Q: The target is a DUF305 domain-containing protein from Ponticaulis sp.

Target sequence: MKTLIASTMLGMAMLASPAALADHHEEHAAKYSVKTSTIGDLLDNPETLAIFEKHLPEIVSHPQIDMGRMMTLGEAQSYEPGMISDEKLEAMDADLAALH

Starting minibinder sequence: SREELKKLIMEAKGFSEEEADEIIDEAMDMDPREFNPEEFLEELGLDPENHPKIVKILFMAKIKKAAQ

Here is the predicted structure of the unmutated complex.
Amino acid sequence: MKTLIASTMLGMAMLASPAALADHHEEHAAKYSVKTSTIGDLLDNPETLAIFEKHLPEIVSHPQIDMGRMMTLGEAQSYEPGMISDEKLEAMDADLAALH
Amino acid sequence: SREELKKLIMEAKGFSEEEADEIIDEAMDMDPREFNPEEFLEELGLDPENHPKIVKILFMAKIKKAAQ
């Protein structure tokens, strides 16, 4: 697949830059997301912590959970897909999107 | 997964597949509440700051073990 890209040569590179990245794009991700929020971010906010505990209590209750604070749950899923299912992450994202 | 962890351990220090399997088995036999992946790597002669993926995989494997 060659999807290229004369765009880089014809000065259309600006299409890939500020206008596409301008975040008045009202559809960008919710404030919290399993793909963008780290485990630490989710642990540190009471509302997201409650959601985290609701769906994945076995992770939150681990005595050394702080060692994983730098990962997102999406990354954690890549290491243990049998423990963290797509269905759980989708349900968590729905709850997270409902927060202010 | 265990297979990815084994590959990373072999690449990090040149362990054989058999040695890497023994290392993983030792880590998995330790009590999850007492196991520290960073200290475990240091005992293997590895700097945890240079091998963050190994730390993360070990951490997730121990969480899974503790959940059983």
């Amino acid at each position: 697949m060659k999807t290229l890209i004369a765009s880089t040569m014809l000065g259309m590179a600006m299409l890939a830059s500020p206008a596409a990245l301008a975040d008045h794009h009202e559809e960008h991700a919710a404030k919290y997301s399993v793909k963008t929020s780290t485990i630490g971010d989710l642990l540190d906010n009471p509302e997201t912590l409650a959601i985290f505990e609701k769906h994945l209590p076995e992770i939150v209750s681990h005595p050394q959970i702080d060692m994983g604070r730098m990962m997102t749950l999406g990354e954690a899923q890549s290491y243990e897909p049998g423990m963290i299912s797509d269905e759980k992450l989708e349900a968590m994202d729905a709850d997270l999107a409902a927060l202010h | 997964s265990r297979e990815e962890l084994k590959k990373l351990i072999m690449e990090a220090k040149g362990f054989s597949e058999e040695e890497a399997d023994e290392i993983i088995d030792e880590a998995m036999d330790m009590d999850p509440r007492e196991f520290n992946p960073e200290e475990f790597l240091e005992e293997l002669g590895l700097d945890p700051e240079n091998h963050p993926k190994i730390v993360k995989i070990l951490f997730m494997a121990k969480i899974k073990k503790a959940a059983q």

A: All structures and binding outcomes here are predictions from modeled complexes, not measurements.

Q: What is the predicted impact of Ile63 to Val, in the binder's fourth helix?

A: Predicted binding strength increases, making this the current lead. Valine keeps isoleucine's contacts with target Ile59, His62 and Met83, and binder Phe59 now reaches target His62. The smaller side chain may let the helix settle more snugly.

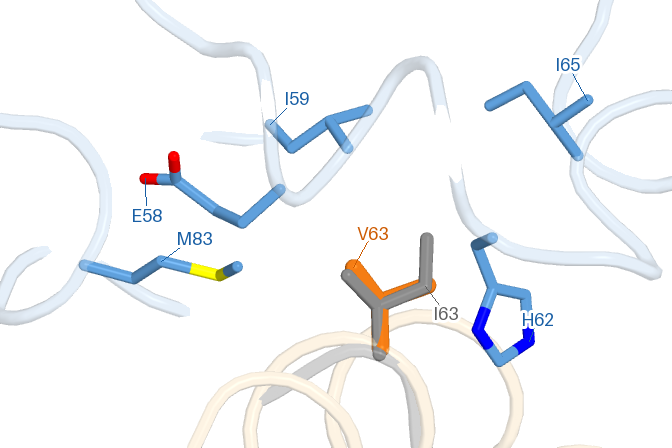
Ile63 to Val near target Ile59, His62 and Met83, with the old side chain gray, the new one orange and target residues blue. Dashes in these pictures mark polar contacts in a single prediction; only those that persist from model to model count as bonds in the text.

Q: Would the Asp29 to Gly variant bind less well than the current lead?

A: No, about as well in the model. Neither residue at this second-helix position makes steady contact with the target, and the lead stays.

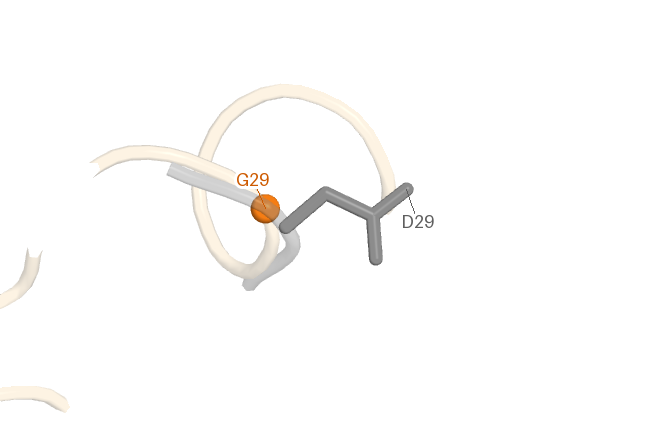
Asp29 to Gly, with no target residue close enough to draw.

Q: Does Asp29 to Gly help or hurt when combined with Lys56 to Gly and Lys62 to Met?

A: The combination is predicted to help, and all three carry forward. In the fourth helix, Lys56 lay against target Met70, Met71, Glu75 and Tyr79, forming a salt bridge with Glu75. Glycine only grazes Met71 and Tyr79. Binder residue 62 brushes target His62 before and after, and Gly29 stays out of contact. Binder Lys53 also loosens from target Tyr79, and binder Phe59 from target Gln64. Lost contacts do not explain a gain, though shedding charge beside a hydrophobic surface might. Neither lysine mutation is isolated.

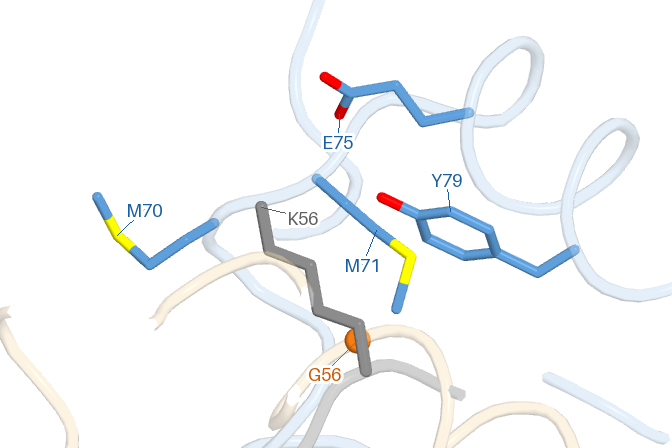
Lys56 to Gly near target Met70, Met71, Glu75 and Tyr79.

Q: How do Arg33 to Tyr and Val63 to Ile affect binding?

A: Predicted binding strength decreases, so both are dropped. Loop residue Arg33 rests on target Pro63, and tyrosine adds target His62. Ile63 keeps valine's partners, while binder Asn36 replaces binder Glu38 against target Met67. Restoring isoleucine undoes an earlier gain, so tyrosine need not be at fault.

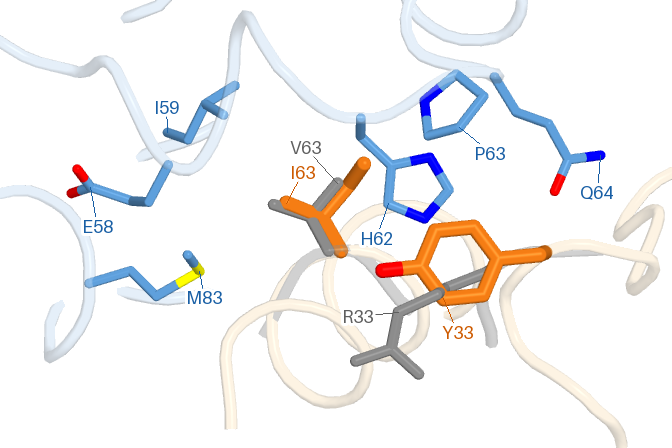
Val63 to Ile and Arg33 to Tyr near target Ile59, His62, Pro63 and Met83.

Q: Would His51 to Asn weaken binding relative to the current lead?

A: No, predicted binding is about the same. This loop position has no lasting target contact with either residue, and histidine stays.

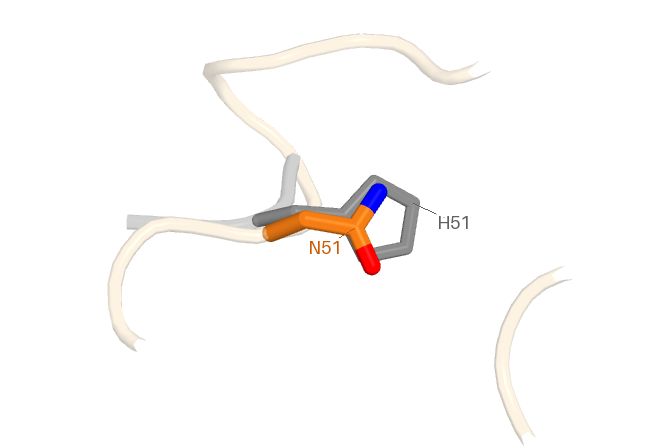
His51 to Asn, with no target residue in range.

Q: Do Lys53 to Asn and Phe59 to Gly help or hurt?

A: They hurt predicted binding badly and are discarded. In the fourth helix, Lys53 only skimmed target Tyr79, but Phe59 nestled among target His62, Ile65, Met67, Gly68 and Met71. The variant has no reliable pose. Losing the ring is the likelier cause, although both mutations come together.

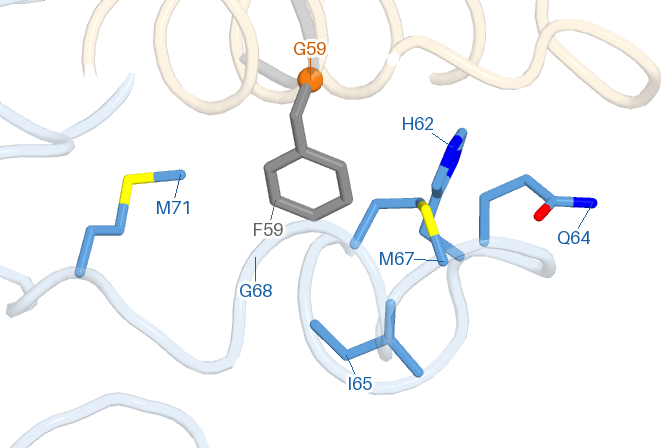
Phe59 to Gly, laid onto the earlier design's pose, near target His62, Ile65, Met67, Gly68 and Met71.

Q: What is the impact of Glu38 to Lys with Glu42 to Gln, in the third helix?

A: Predicted binding strength increases, and this becomes the current lead. Lys38 lies against target Met67 as glutamate did, and binder Asn36 joins it. Residue 42 has no steady contact either way. Less negative charge may suit this acidic target, but no new salt bridge appears, and neither mutation can take sole credit.

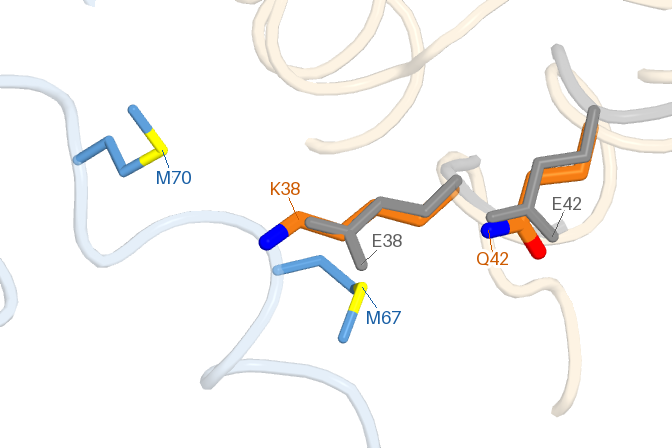
Glu38 to Lys and Glu42 to Gln near target Met67 and Met70.

Q: Would the Asp21 to Glu variant bind less well?

A: No, it is expected to bind about as well. This second-helix swap keeps the charge and makes no steady target contact. Aspartate stays.

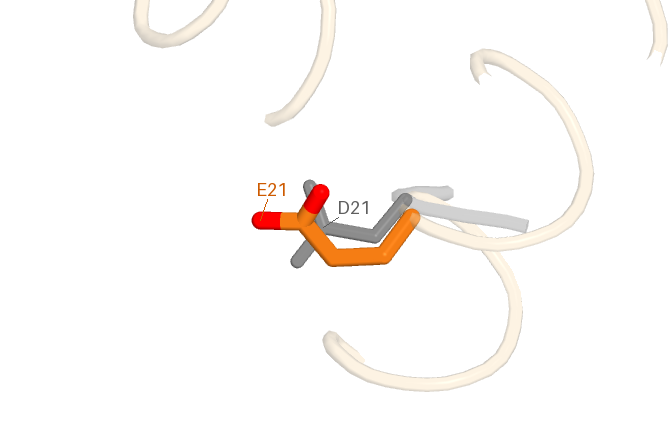
Asp21 to Glu, with no target residue near enough to show.

Q: Does Leu58 to Phe help or hurt?

A: Neither, in the prediction, so leucine stays. Although it neighbors binder Phe59 in the fourth helix, neither side chain engages the target steadily.

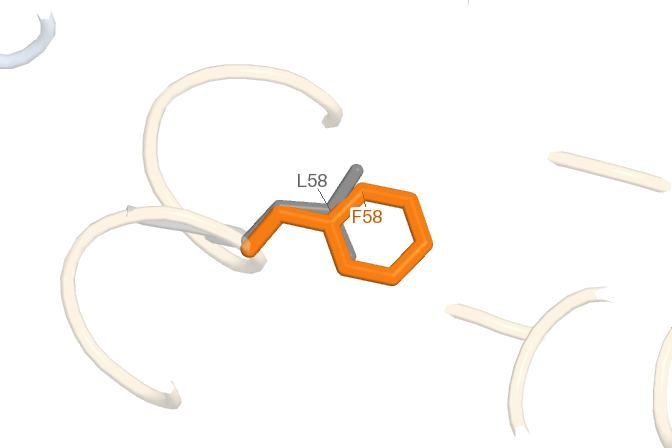
Leu58 to Phe, with no target residue within drawing distance.

Q: How does Lys7 to Arg affect binding?

A: Predicted binding strength is essentially unaffected, and the lead stands. Both residues are positive, and neither makes lasting target contact from this spot in the first helix.

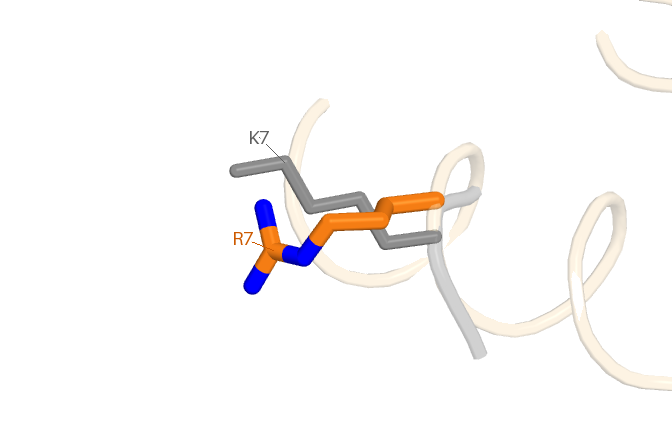
Lys7 to Arg, with no target residue close enough to draw.

Q: Would the Ala61 to Val variant bind less well than the current lead?

A: Yes, less well in the model, so alanine stays. Both just graze target Glu80, leaving the loss unexplained by contacts. Branched valine may fit the fourth helix less comfortably.

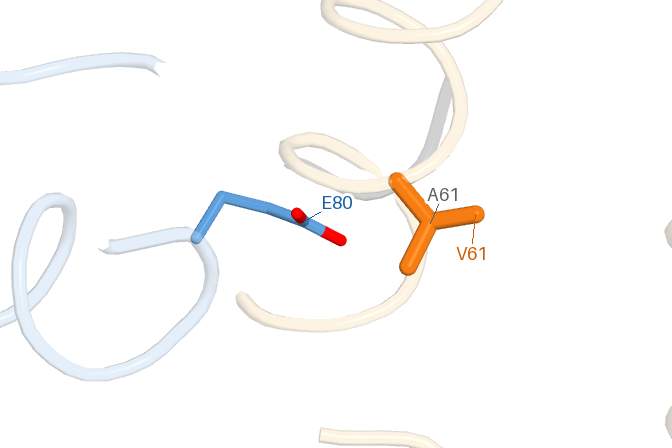
Ala61 to Val near target Glu80.

Q: Does Phe59 to Glu help or hurt?

A: It hurts predicted binding severely and is rejected. The ring sat against target His62, Gln64, Ile65, Met67, Gly68 and Met71, whereas glutamate yields no dependable pose. This largely nonpolar patch probably cannot repay the cost of stripping water from a charged group.

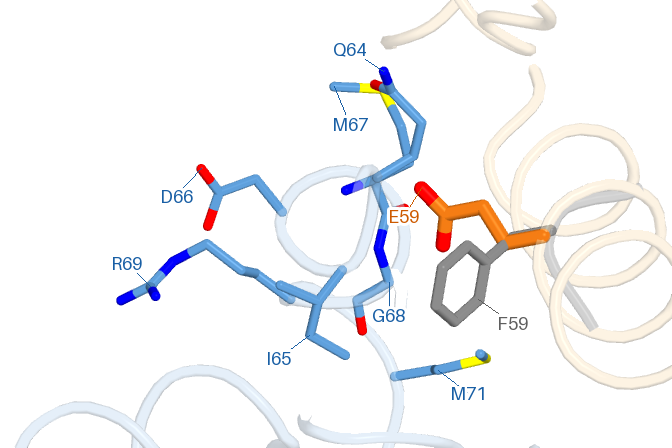
Phe59 to Glu, laid onto the earlier design's pose, near target Gln64, Ile65, Met67, Gly68 and Met71.

Q: What is the impact of Glu4 to Leu, in the first helix?

A: Predicted binding strength increases, giving a new current lead. Glutamate had no steady contact. Leucine lightly touches target Tyr79, and binder Ser1 now rests on that residue too. A nonpolar side chain may help this end of the binder approach the ring.

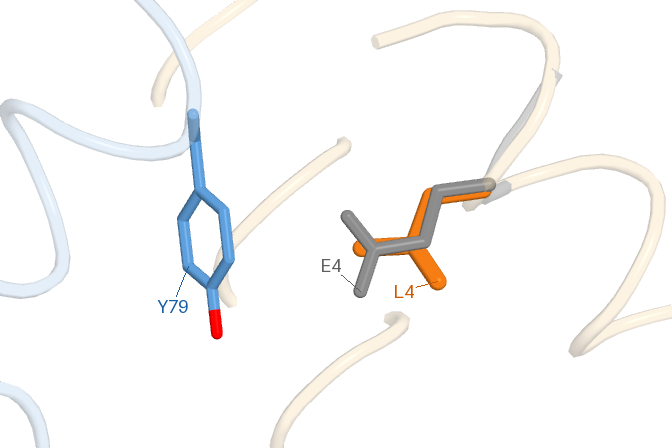
Glu4 to Leu near target Tyr79.

Q: Would a variant with Leu4 to Glu, Arg33 to Lys and Phe59 to Leu bind less well?

A: Yes, it is predicted to bind less well, and none is kept. Binder residues 4 and 1 lose target Tyr79, while Lys33 still meets target Pro63. Leu59 retains only target Gln64 and Met67 from the ring's partners. Both the reversal at position 4 and the reduced coverage at 59 could contribute.

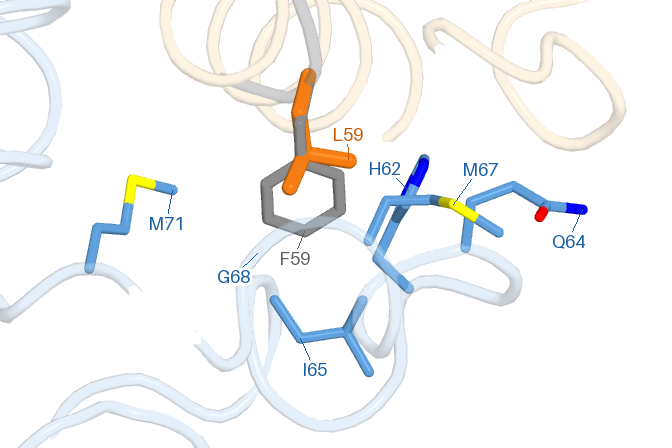
Phe59 to Leu near target His62, Gln64, Ile65, Met67, Gly68 and Met71.

Q: Do Leu4 to Met and Ala66 to Ile help or hurt?

A: They hurt in the prediction and are dropped. Light touches become fuller contacts: Met4 with target Tyr79, and Ile66, in the fourth helix, with target His62. More contact does not ensure a better fit, and the responsible mutation is unclear.

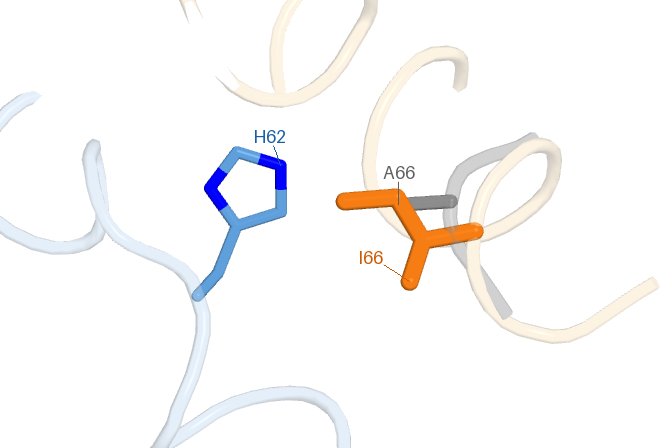
Ala66 to Ile near target His62.

Q: How do Pro32 to Lys and Ala61 to Ser affect binding?

A: Predicted binding strength decreases sharply, so the lead stays. Pro32's backbone formed a hydrogen bond with target His62. Lys32 has no steady contact, and binder Arg33 leaves target Pro63. Ser61 grazes target Glu80 as alanine did. Proline's rigidity may hold this loop in place, though serine could share the blame.

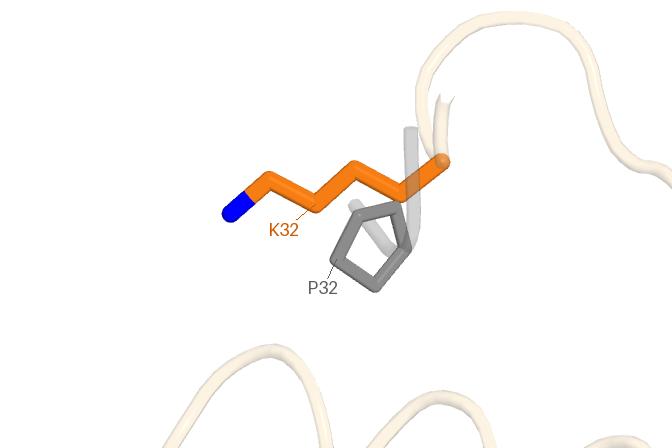
Pro32 to Lys, with no target residue in range.

Q: Would the variant with Gly56 to Arg and Met62 to Arg bind less well?

A: Yes, far less well in the model, and both are discarded. Where glycine only skimmed the target, Arg56 presses on target Met71 and forms a salt bridge with target Glu75. Residue 62 still brushes target His62. Binder Ala67 gains target Glu58, but binder Phe59 loses target His62. As with the original lysines, long positive side chains at this pair of positions may disturb the helix's seating.

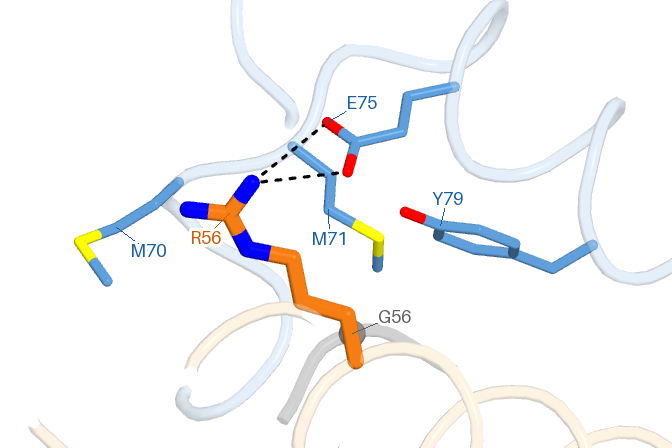
Gly56 to Arg near target Met70, Met71, Glu75 and Tyr79.

Q: Does Ala66 to Lys help or hurt?

A: It hurts predicted binding greatly, so alanine stays. Alanine grazed target His62, and lysine grazes both that residue and target Pro63. Binder Pro32 loses its hydrogen bond, binder Arg33 leaves target Pro63, and binder Val63 leaves target Met83. New contacts from binder Val55 to target Met67 and binder Ala67 to target Met83 suggest that the longer side chain shifts the whole binder.

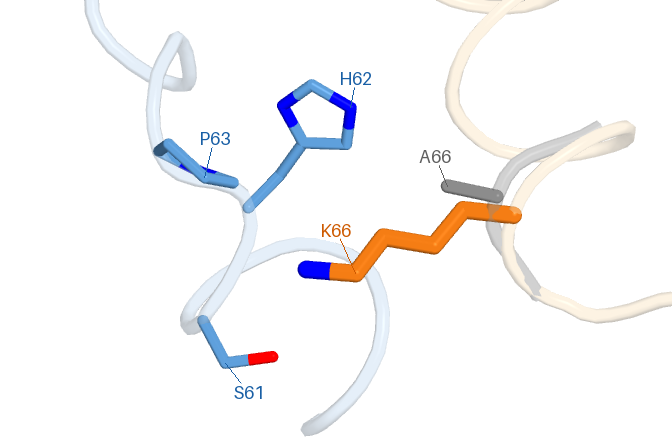
Ala66 to Lys near target Ser61, His62 and Pro63.

Q: Which design is best overall?

A: The lead that gained Leu4, which also carries Gly29, Lys38, Gln42, Gly56, Met62 and Val63. It is predicted to bind far better than the start, with a confidently modeled interface.

Its sequence is: SRELLKKLIMEAKGFSEEEADEIIDEAMGMDPREFNPKEFLQELGLDPENHPKIVGILFMAMVKKAAQ

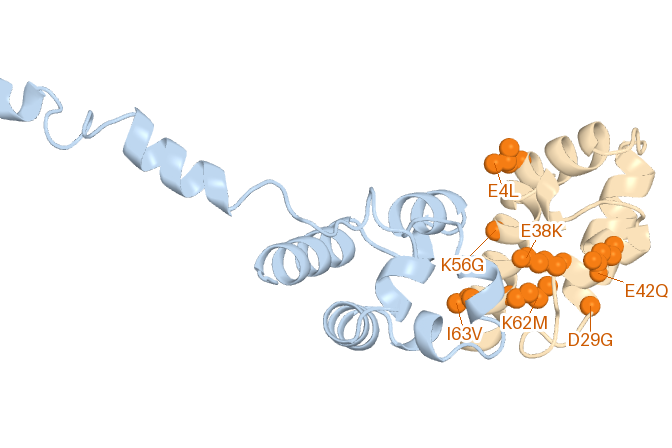
The final complex, with the target pale blue, the binder pale orange and side chains that differ from the start as orange spheres.

Q: What does this target want from a binder?

A: The predictions favor a largely nonpolar face on the binder's fourth helix. Phe59 supplies a broad ring for the target patch from His62 to Met71, and compact Val63 fits against target Ile59, His62 and Met83. Binder Met60 covers target Met71, Ala76, Tyr79 and Glu80, and binder Lys64 forms a salt bridge with Glu80, though neither is varied here.

Around that core, they favor binder Pro32 and Arg33 against target His62 and Pro63, binder Asn36, Pro37 and Lys38 against target Met67, and binder Ser1, Leu4 and Ile57 by target Tyr79. Alanine is preferred at binder positions 61 and 66. They disfavor shrinking or charging binder residue 59, adding bulk at 66, and placing long positive side chains at both 56 and 62, even when that brings a salt bridge.